# Shaping a helical minibinder against a GNAT family N-acetyltransferase

The target was a GNAT family N-acetyltransferase from Alphaproteobacteria: MSSRFGLEIRAADNVDAPGVAELMAASGLPANPVAIAARLERLRAERATVLLAVEWGPPSGLIIFHPRQTLLADLPIAFVSTLLVGPDARRKGIGRTLLKSASQAARSAGCGELHLSAPPEADSLRAFCQATGFAEQDSGFVRALRKQRTA

The starting design was a minibinder of 92 residues: MSLKEYLEEFLEEFIEYQKKETKYFIRFLIEMVEEFIKKIDDDGDDDDGIEKLIKFIIMMIKLIIKFIIMNIKYFIRGLKKAIEEYEEQEKQ

Predicted starting complex, target first:
């Protein structure tokens, strides 16, 4: 994809829901735009930061982080819940640019560290984190709170 | 390449993206209306039904305006870039 229009990193808005859904679908994560708009609204209400990488039209990538203050630390952490880069944009450094912007935004929000959780099978995401200055920490644990999932 | 050729290339790219993005945006608006109608049916005899309708209409108008502004923004950026590419060629 040509970079004729330049790369912009900006906050997401509800108008971006169709483009976000398109990015998710291209990454194998099909999503309903109305559901995405609702999720973006809830993320905004939770004071999460949603940053989009936009060259033209739909975003080429997105990153979402949440400030989390705990009792055990003076500064909040910025928990990255989502880092998604479209298949056509992976060779253009979009992920690194999103990470730099999220780091700057998290620092401005008072966060002391940036945390990201990678699923076990996400070898490329793990390699990206190692290349961009993350120190790999302990594995996490997941406990289901809901019995029913549609199959 | 001539300035005309740069502008024609940009316009072809913009029109192709515009068609696709407008299709998705219209579908999104239709689905938003369907969800709103479903919520009204579920809520029953809510006293603030008119207020909810007004808020929904305002939200829909805001979405349409933002979409138009976004497309104008990308049109202007693309046009500016095409002109810059032409000017860069002439300097060389």
């Amino acid at each position: 994809m040509s970079s004729r229009f330049g790369l912009e990193i900006r906050a997401a808005d509800n108008v971006d829901a169709p483009g976000v859904a398109e990015l998710m679908a291209a990454s194998g994560l099909p999503a309903n735009p109305v559901a995405i708009a609702a999720r973006l609204e809830r993320l905004r209400a939770e004071r999460a930061t949603v940053l989009l990488a936009v060259e033209w039209g739909p975003p080429s990538g997105l990153i979402i982080f949440h400030p989390r203050q705990t009792l055990l630390a003076d500064l909040p952490i910025a928990f990255v819940s989502t880092l998604l880069v479209g298949p056509d944009a992976r060779r253009k450094g979009i992920g690194r640019t999103l990470l730099k912007s999220a780091s700057q935004a998290a620092r401005s929000a008072g966060c002391g560290e940036l945390h990201l959780s990678a699923p076990p099978e996400a070898d490329s995401l793990r390699a990206f984190c190692q290349a961009t200055g993350f120190a790999e920490q302990d594995s996490g644990f997941v406990r289901a709170l809901r019995k029913q999932r549609t199959a | 390449m001539s300035l005309k050729e740069y502008l024609e290339e940009f316009l072809e790219e913009f029109i192709e993206y515009q068609k696709k993005e407008t299709k998705y945006f219209i579908r999104f608006l239709i689905e938003m209306v369907e969800e709103f109608i479903k919520k009204i049916d579920d809520d029953g005899d809510d006293d603030d039904g008119i207020e909810k309708l007004i808020k929904f209409i305002i939200m829909m108008i805001k979405l349409i305006i933002k979409f138009i502004i976004m497309n104008i923004k990308y049109f202007i950026r693309g046009l500016k870039k095409a002109i810059e590419e032409y000017e860069e060629q002439e300097k060389q």

The site combined nonpolar patches on the target (Phe5 and Trp56; Val15; Ala17, Pro18, Pro33, Val34 and Ala37) with charged residues, including Arg4, Glu8, Arg10, Asp13 and Glu22. Binder helix 1 ran from the target's Phe5 and Trp56 past Glu22 to Val34, while helix 2 lay against the target's Val15, Asp13 and Glu8.

All structures and binding outcomes here were predicted by a computer model of the interface, and none was measured. Each variant was built from the best design so far, the incumbent, and compared with it.

## Helix 1 and the patch around target Val34

The first variant, Y24M with E31Y, was computed to be unfavorable. Binder Tyr24 had rested against target Glu22, whereas Met24 met Pro18. Binder Tyr31 covered the target's Pro33 and Val34, which Glu31 had only grazed, and binder Tyr74 gained a hydrogen bond to target Arg10. These contacts did not explain the setback.

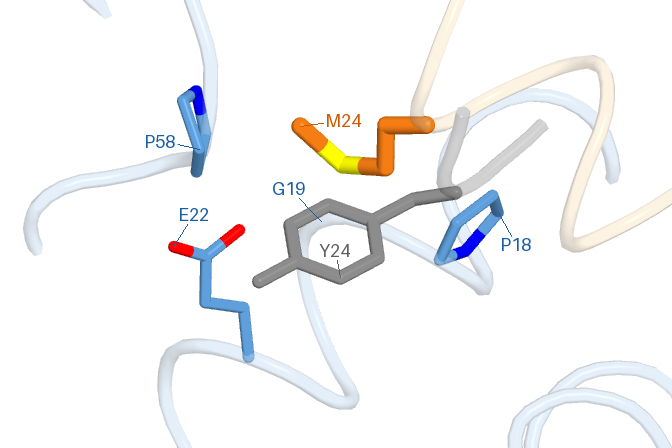
Y24M beside target Pro18, Glu22 and Pro58, with the old side chain gray, the new one orange and target residues blue. Here and below, any dashes link polar atoms that lie close in one sampled model; the description keeps to bonds found in a majority of the models.

M32Y, tried alone, also came out as unfavorable. Both methionine and tyrosine lay against target Val34, so the larger ring found no new partner. Farther along the helix, binder Glu13 lost contact with target Trp56, suggesting that the extra bulk disturbed the fit.

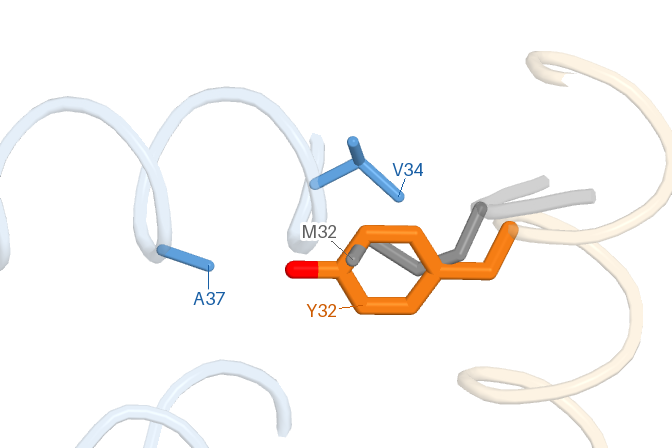
M32Y beside target Val34 and Ala37.

Combining F28I with A82I in helix 2 was computed to be strongly unfavorable. The model could no longer place the binder reliably. Binder Phe28 had filled a patch formed by target Ala17, Pro18, Pro33, Val34 and Ala37, while Ala82 had scarcely reached target Arg4. A shorter, branched isoleucine probably could not replace the broad ring, although neither change was isolated.

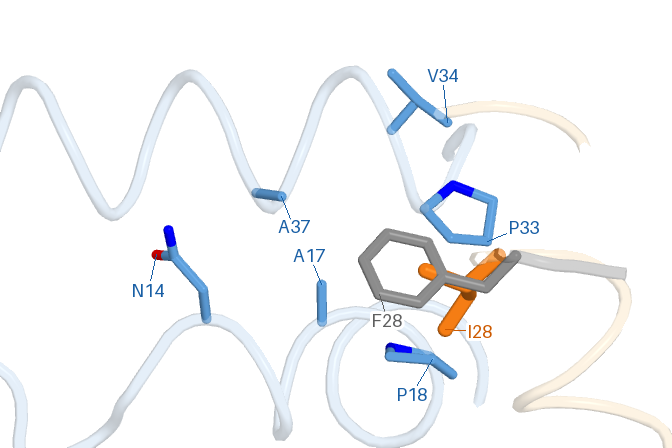
F28I, laid onto the earlier design's pose, among target Ala17, Pro18, Pro33, Val34 and Ala37.

For E31R with M70V, the prediction was again strongly unfavorable, and no dependable complex emerged. Binder Glu31 had skimmed target Asn32, Pro33 and Val34, and Met70, in helix 2, had lightly touched target Arg10, Val15 and Asp16. Such faint contacts gave no clear account of so large a loss.

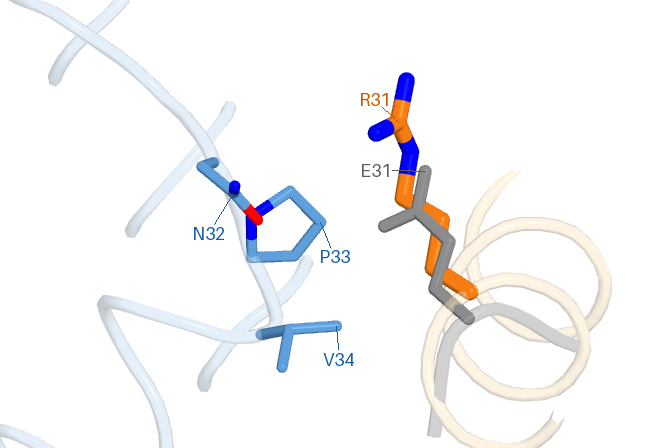
E31R beside target Asn32, Pro33 and Val34.

F28M together with E31R was likewise computed to be strongly unfavorable, leaving the binding geometry uncertain. Methionine is nonpolar, but its flexible chain may have covered the target's patch less well than the flat ring of Phe28. Because Arg31 was also present in the preceding variant, it remained a suspect too.

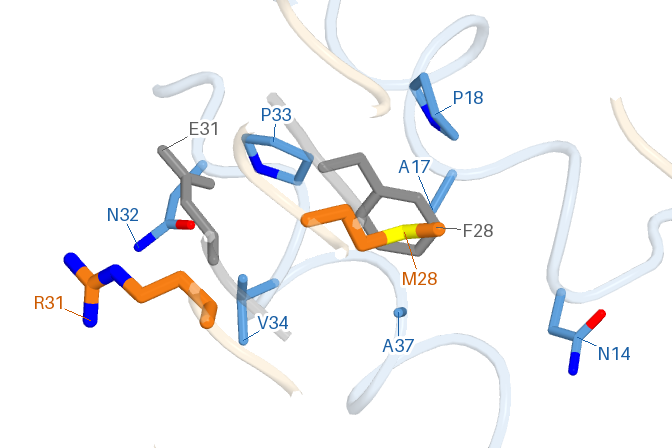
F28M and E31R near target Ala17, Pro18, Pro33, Val34 and Ala37.

## Around target Asp13, Val15 and Glu22

The next variant carried E21Q and K66L, and its computed effect was unfavorable. Binder Gln21 replaced a like-charge encounter with target Glu22 by a hydrogen bond, and binder Tyr74 gained one to target Arg10. On helix 2, however, Leu66 kept only the contact with target Val15, giving up the packing and salt bridge that Lys66 had made with Asp13. Losing that charge pair plausibly outweighed any relief at position 21.

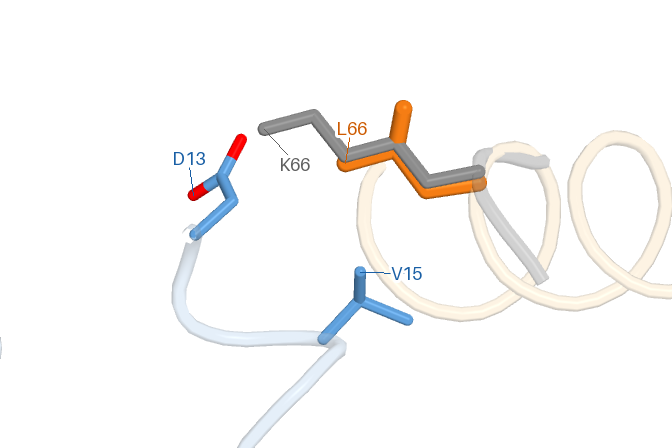
K66L beside target Asp13 and Val15.

F25L with E35I, both in helix 1, was computed to be strongly unfavorable and yielded no trustworthy placement. Binder Phe25 had only brushed target Val15, and Glu35 had leaned on Val34. Isoleucine would ordinarily suit a valine neighbor, so the contacts left the cause unresolved.

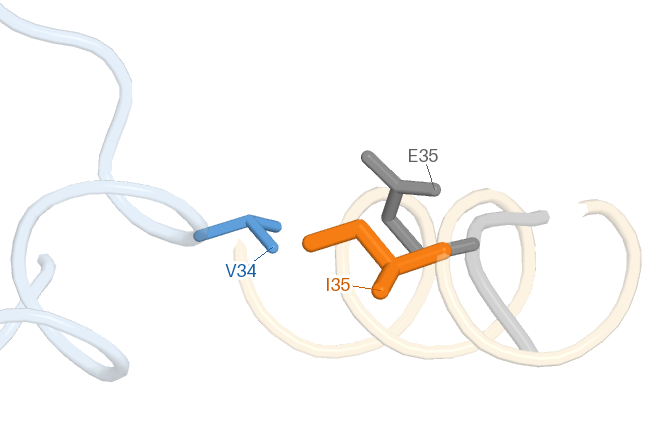
E35I, laid onto the earlier design's pose, beside target Val34.

Y17A with E21H was computed to be favorable, and this variant became the incumbent. Binder Ala17 still reached target Trp56 despite its small size. His21 removed the negative charge near target Glu22 and settled against the loop at Gly57 and Pro58. Elsewhere, binder Lys20 gained packing with target Glu22, and Tyr74 formed hydrogen bonds to target Glu8 and Arg10, although some contacts lapsed, including binder Arg77's salt bridge to Glu8. Less bulk and less repulsion may have seated helix 1 better, but their contributions could not be separated.

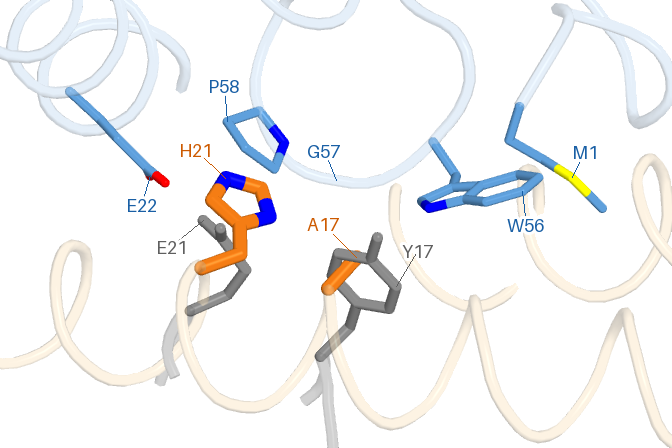
Y17A and E21H near target Glu22, Trp56, Gly57 and Pro58.

## Along the length of helix 1

Y24K was computed to be neutral and was not kept. Binder Lys24 preserved the tyrosine's contact with target Glu22 and added a salt bridge, while neighboring Lys20 lost its packing on the same glutamate. The two lysines may simply have competed for one partner.

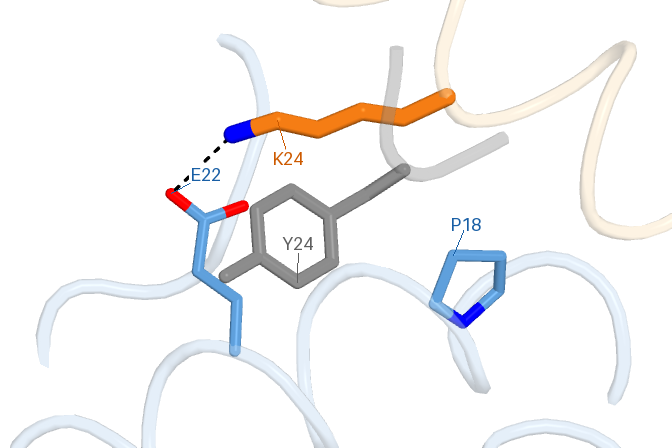
Y24K beside target Pro18 and Glu22.

Pairing E13D with Y24S also left the prediction about level, so the incumbent stayed. Binder Glu13 had lain against target Phe5 and Trp56; the shorter Asp13 instead formed a salt bridge with Arg4. Binder Ser24 gave up target Glu22 and hardly reached Pro18. Either the ring at position 24 was dispensable, or gains such as the restored bridge from binder Arg77 to target Glu8 offset its loss.

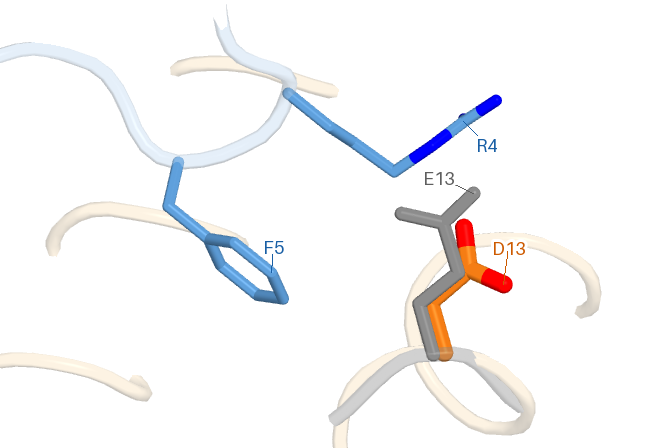
E13D beside target Arg4 and Phe5, with the old binder laid onto the new pose.

R27K with E35V made no appreciable computed difference and was set aside. Binder Arg27 had grazed target Ala31 and Pro33, and Lys27 held no lasting contact. Position 35 only skimmed target Val34, whether as glutamate or valine. Both positions appeared peripheral in this incumbent.

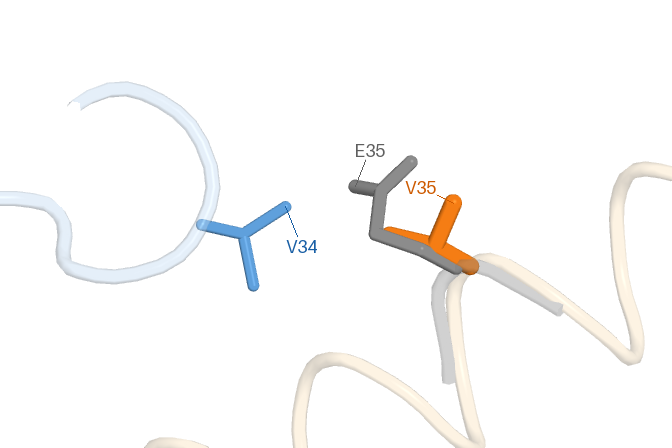
E35V beside target Val34.

## Helix 2 and the target's strands

The single change M70E was computed to be strongly unfavorable. Binder Met70 had made only light contact with target Arg10 and Asp16, yet with glutamate the model found no convincing complex. A carboxylate there may have been repelled by Asp16 or been costly to remove from water, despite the nearby arginine. The earlier variant containing M70V had fared similarly, so methionine's length might also have mattered.

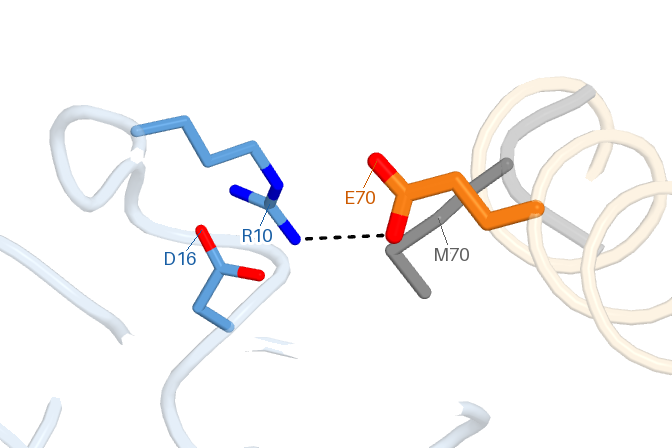
M70E beside target Arg10 and Asp16.

Y74N gave a favorable prediction and was carried forward. Binder Tyr74 had hydrogen-bonded to target Glu8 and Arg10 and pressed against Val54 and Trp56, whereas Asn74 touched this region only lightly. Binder Phe25, Glu31 and Arg77 gained packing on target Val15, Pro33 and Glu8, respectively. Binder Lys73 lost its salt bridge to target Glu8 but also escaped the like charge of Arg10. The smaller side chain may have let both helices settle, repaying the loss of its own contacts.

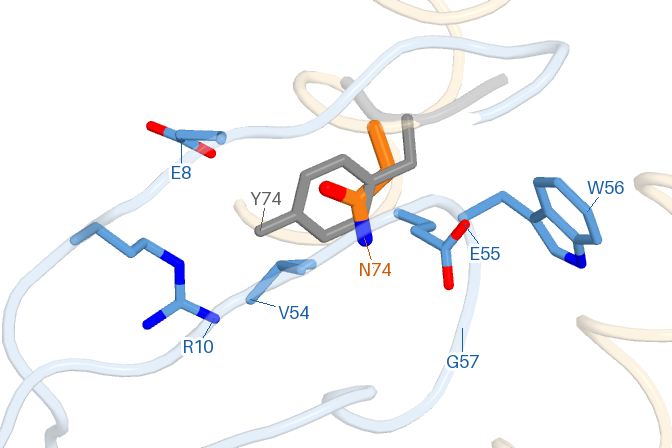
Y74N near target Glu8, Arg10, Val54 and Trp56.

## The target's Pro58 loop and amino terminus

Y24L with K81A was computed to be favorable, and both changes entered the incumbent. Binder Leu24 kept the contact with target Glu22 and added Pro58, whose nonpolar ring suits leucine. Binder Ala81 retained target Phe5 while shedding the lysine's contact with Gly6 and hydrogen bond to Ser2. Binder Glu13 also gained packing on target Trp56. Compact nonpolar side chains seemed to fit these surfaces, though neither change could claim the gain alone.

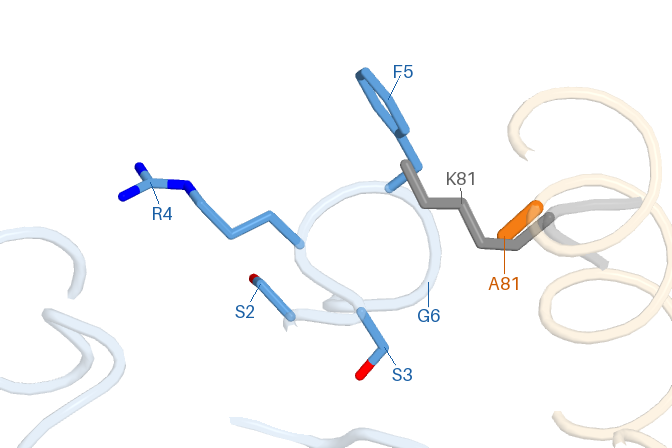
K81A beside target Ser2, Phe5 and Gly6.

A17Y with H21E restored two starting residues, a step computed to be unfavorable. Binder Tyr17 hydrogen-bonded to the backbone of target Met1 in place of alanine's packing on Trp56. Binder Glu21 still met target Gly57 and Pro58, but Leu24 lost both of its target partners, Glu22 and Pro58. The preference for Ala17 with His21 thus held in both directions, perhaps because the pair let neighboring residues approach the target.

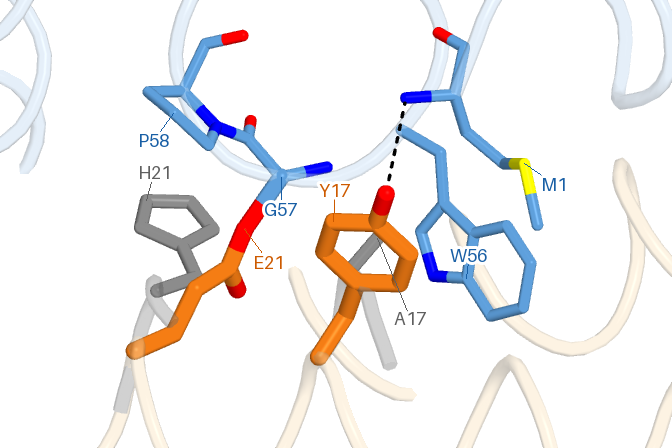
A17Y and H21E near target Met1, Trp56, Gly57 and Pro58.

## The whole interface

The best design carried Y17A, E21H, Y24L, Y74N and K81A: MSLKEYLEEFLEEFIEAQKKHTKLFIRFLIEMVEEFIKKIDDDGDDDDGIEKLIKFIIMMIKLIIKFIIMNIKNFIRGLKAAIEEYEEQEKQ

Its interface was modelled with confidence, and its predicted binding was far more favorable than that of the starting design.

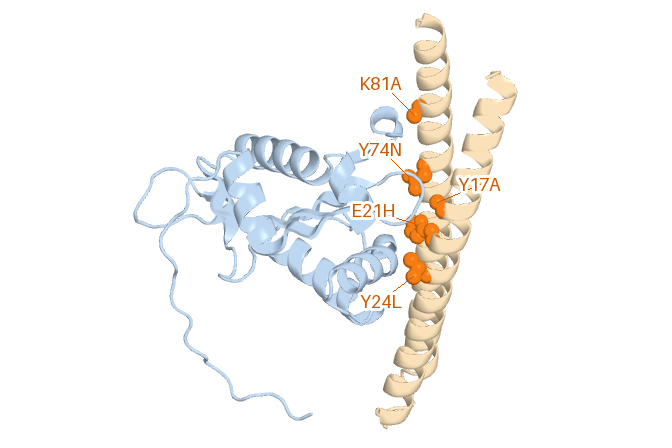
The final complex, with the target pale blue, the binder pale orange and side chains that differ from the start as orange spheres.

On binder helix 1, the predictions favored keeping an aromatic Phe28 on the target's Pro18 and Val34 patch, with Phe14 and a small Ala17 against Trp56, and His21 and a nonpolar Leu24 along the Pro58 loop. On helix 2, they favored designs with Leu63, Phe67 and a long, uncharged Met70 around target Val15, and positive Lys66 and Arg77 opposite target Asp13 and Glu8. Compact residues suited binder positions 74 and 81. Several of these preferences rested on paired changes, and Phe14, Leu63, Phe67 and Arg77 were never varied.

The clearest things to avoid in the binder were glutamate at 70 and tyrosine at 32 or 74. Paired changes also argued against replacing Phe28 or Lys66, placing arginine at 31, or combining Met24 with Tyr31, Leu25 with Ile35, or Tyr17 with Glu21. Overall, the predictions appeared to favor a close fit of both helices over any single added hydrogen bond or salt bridge.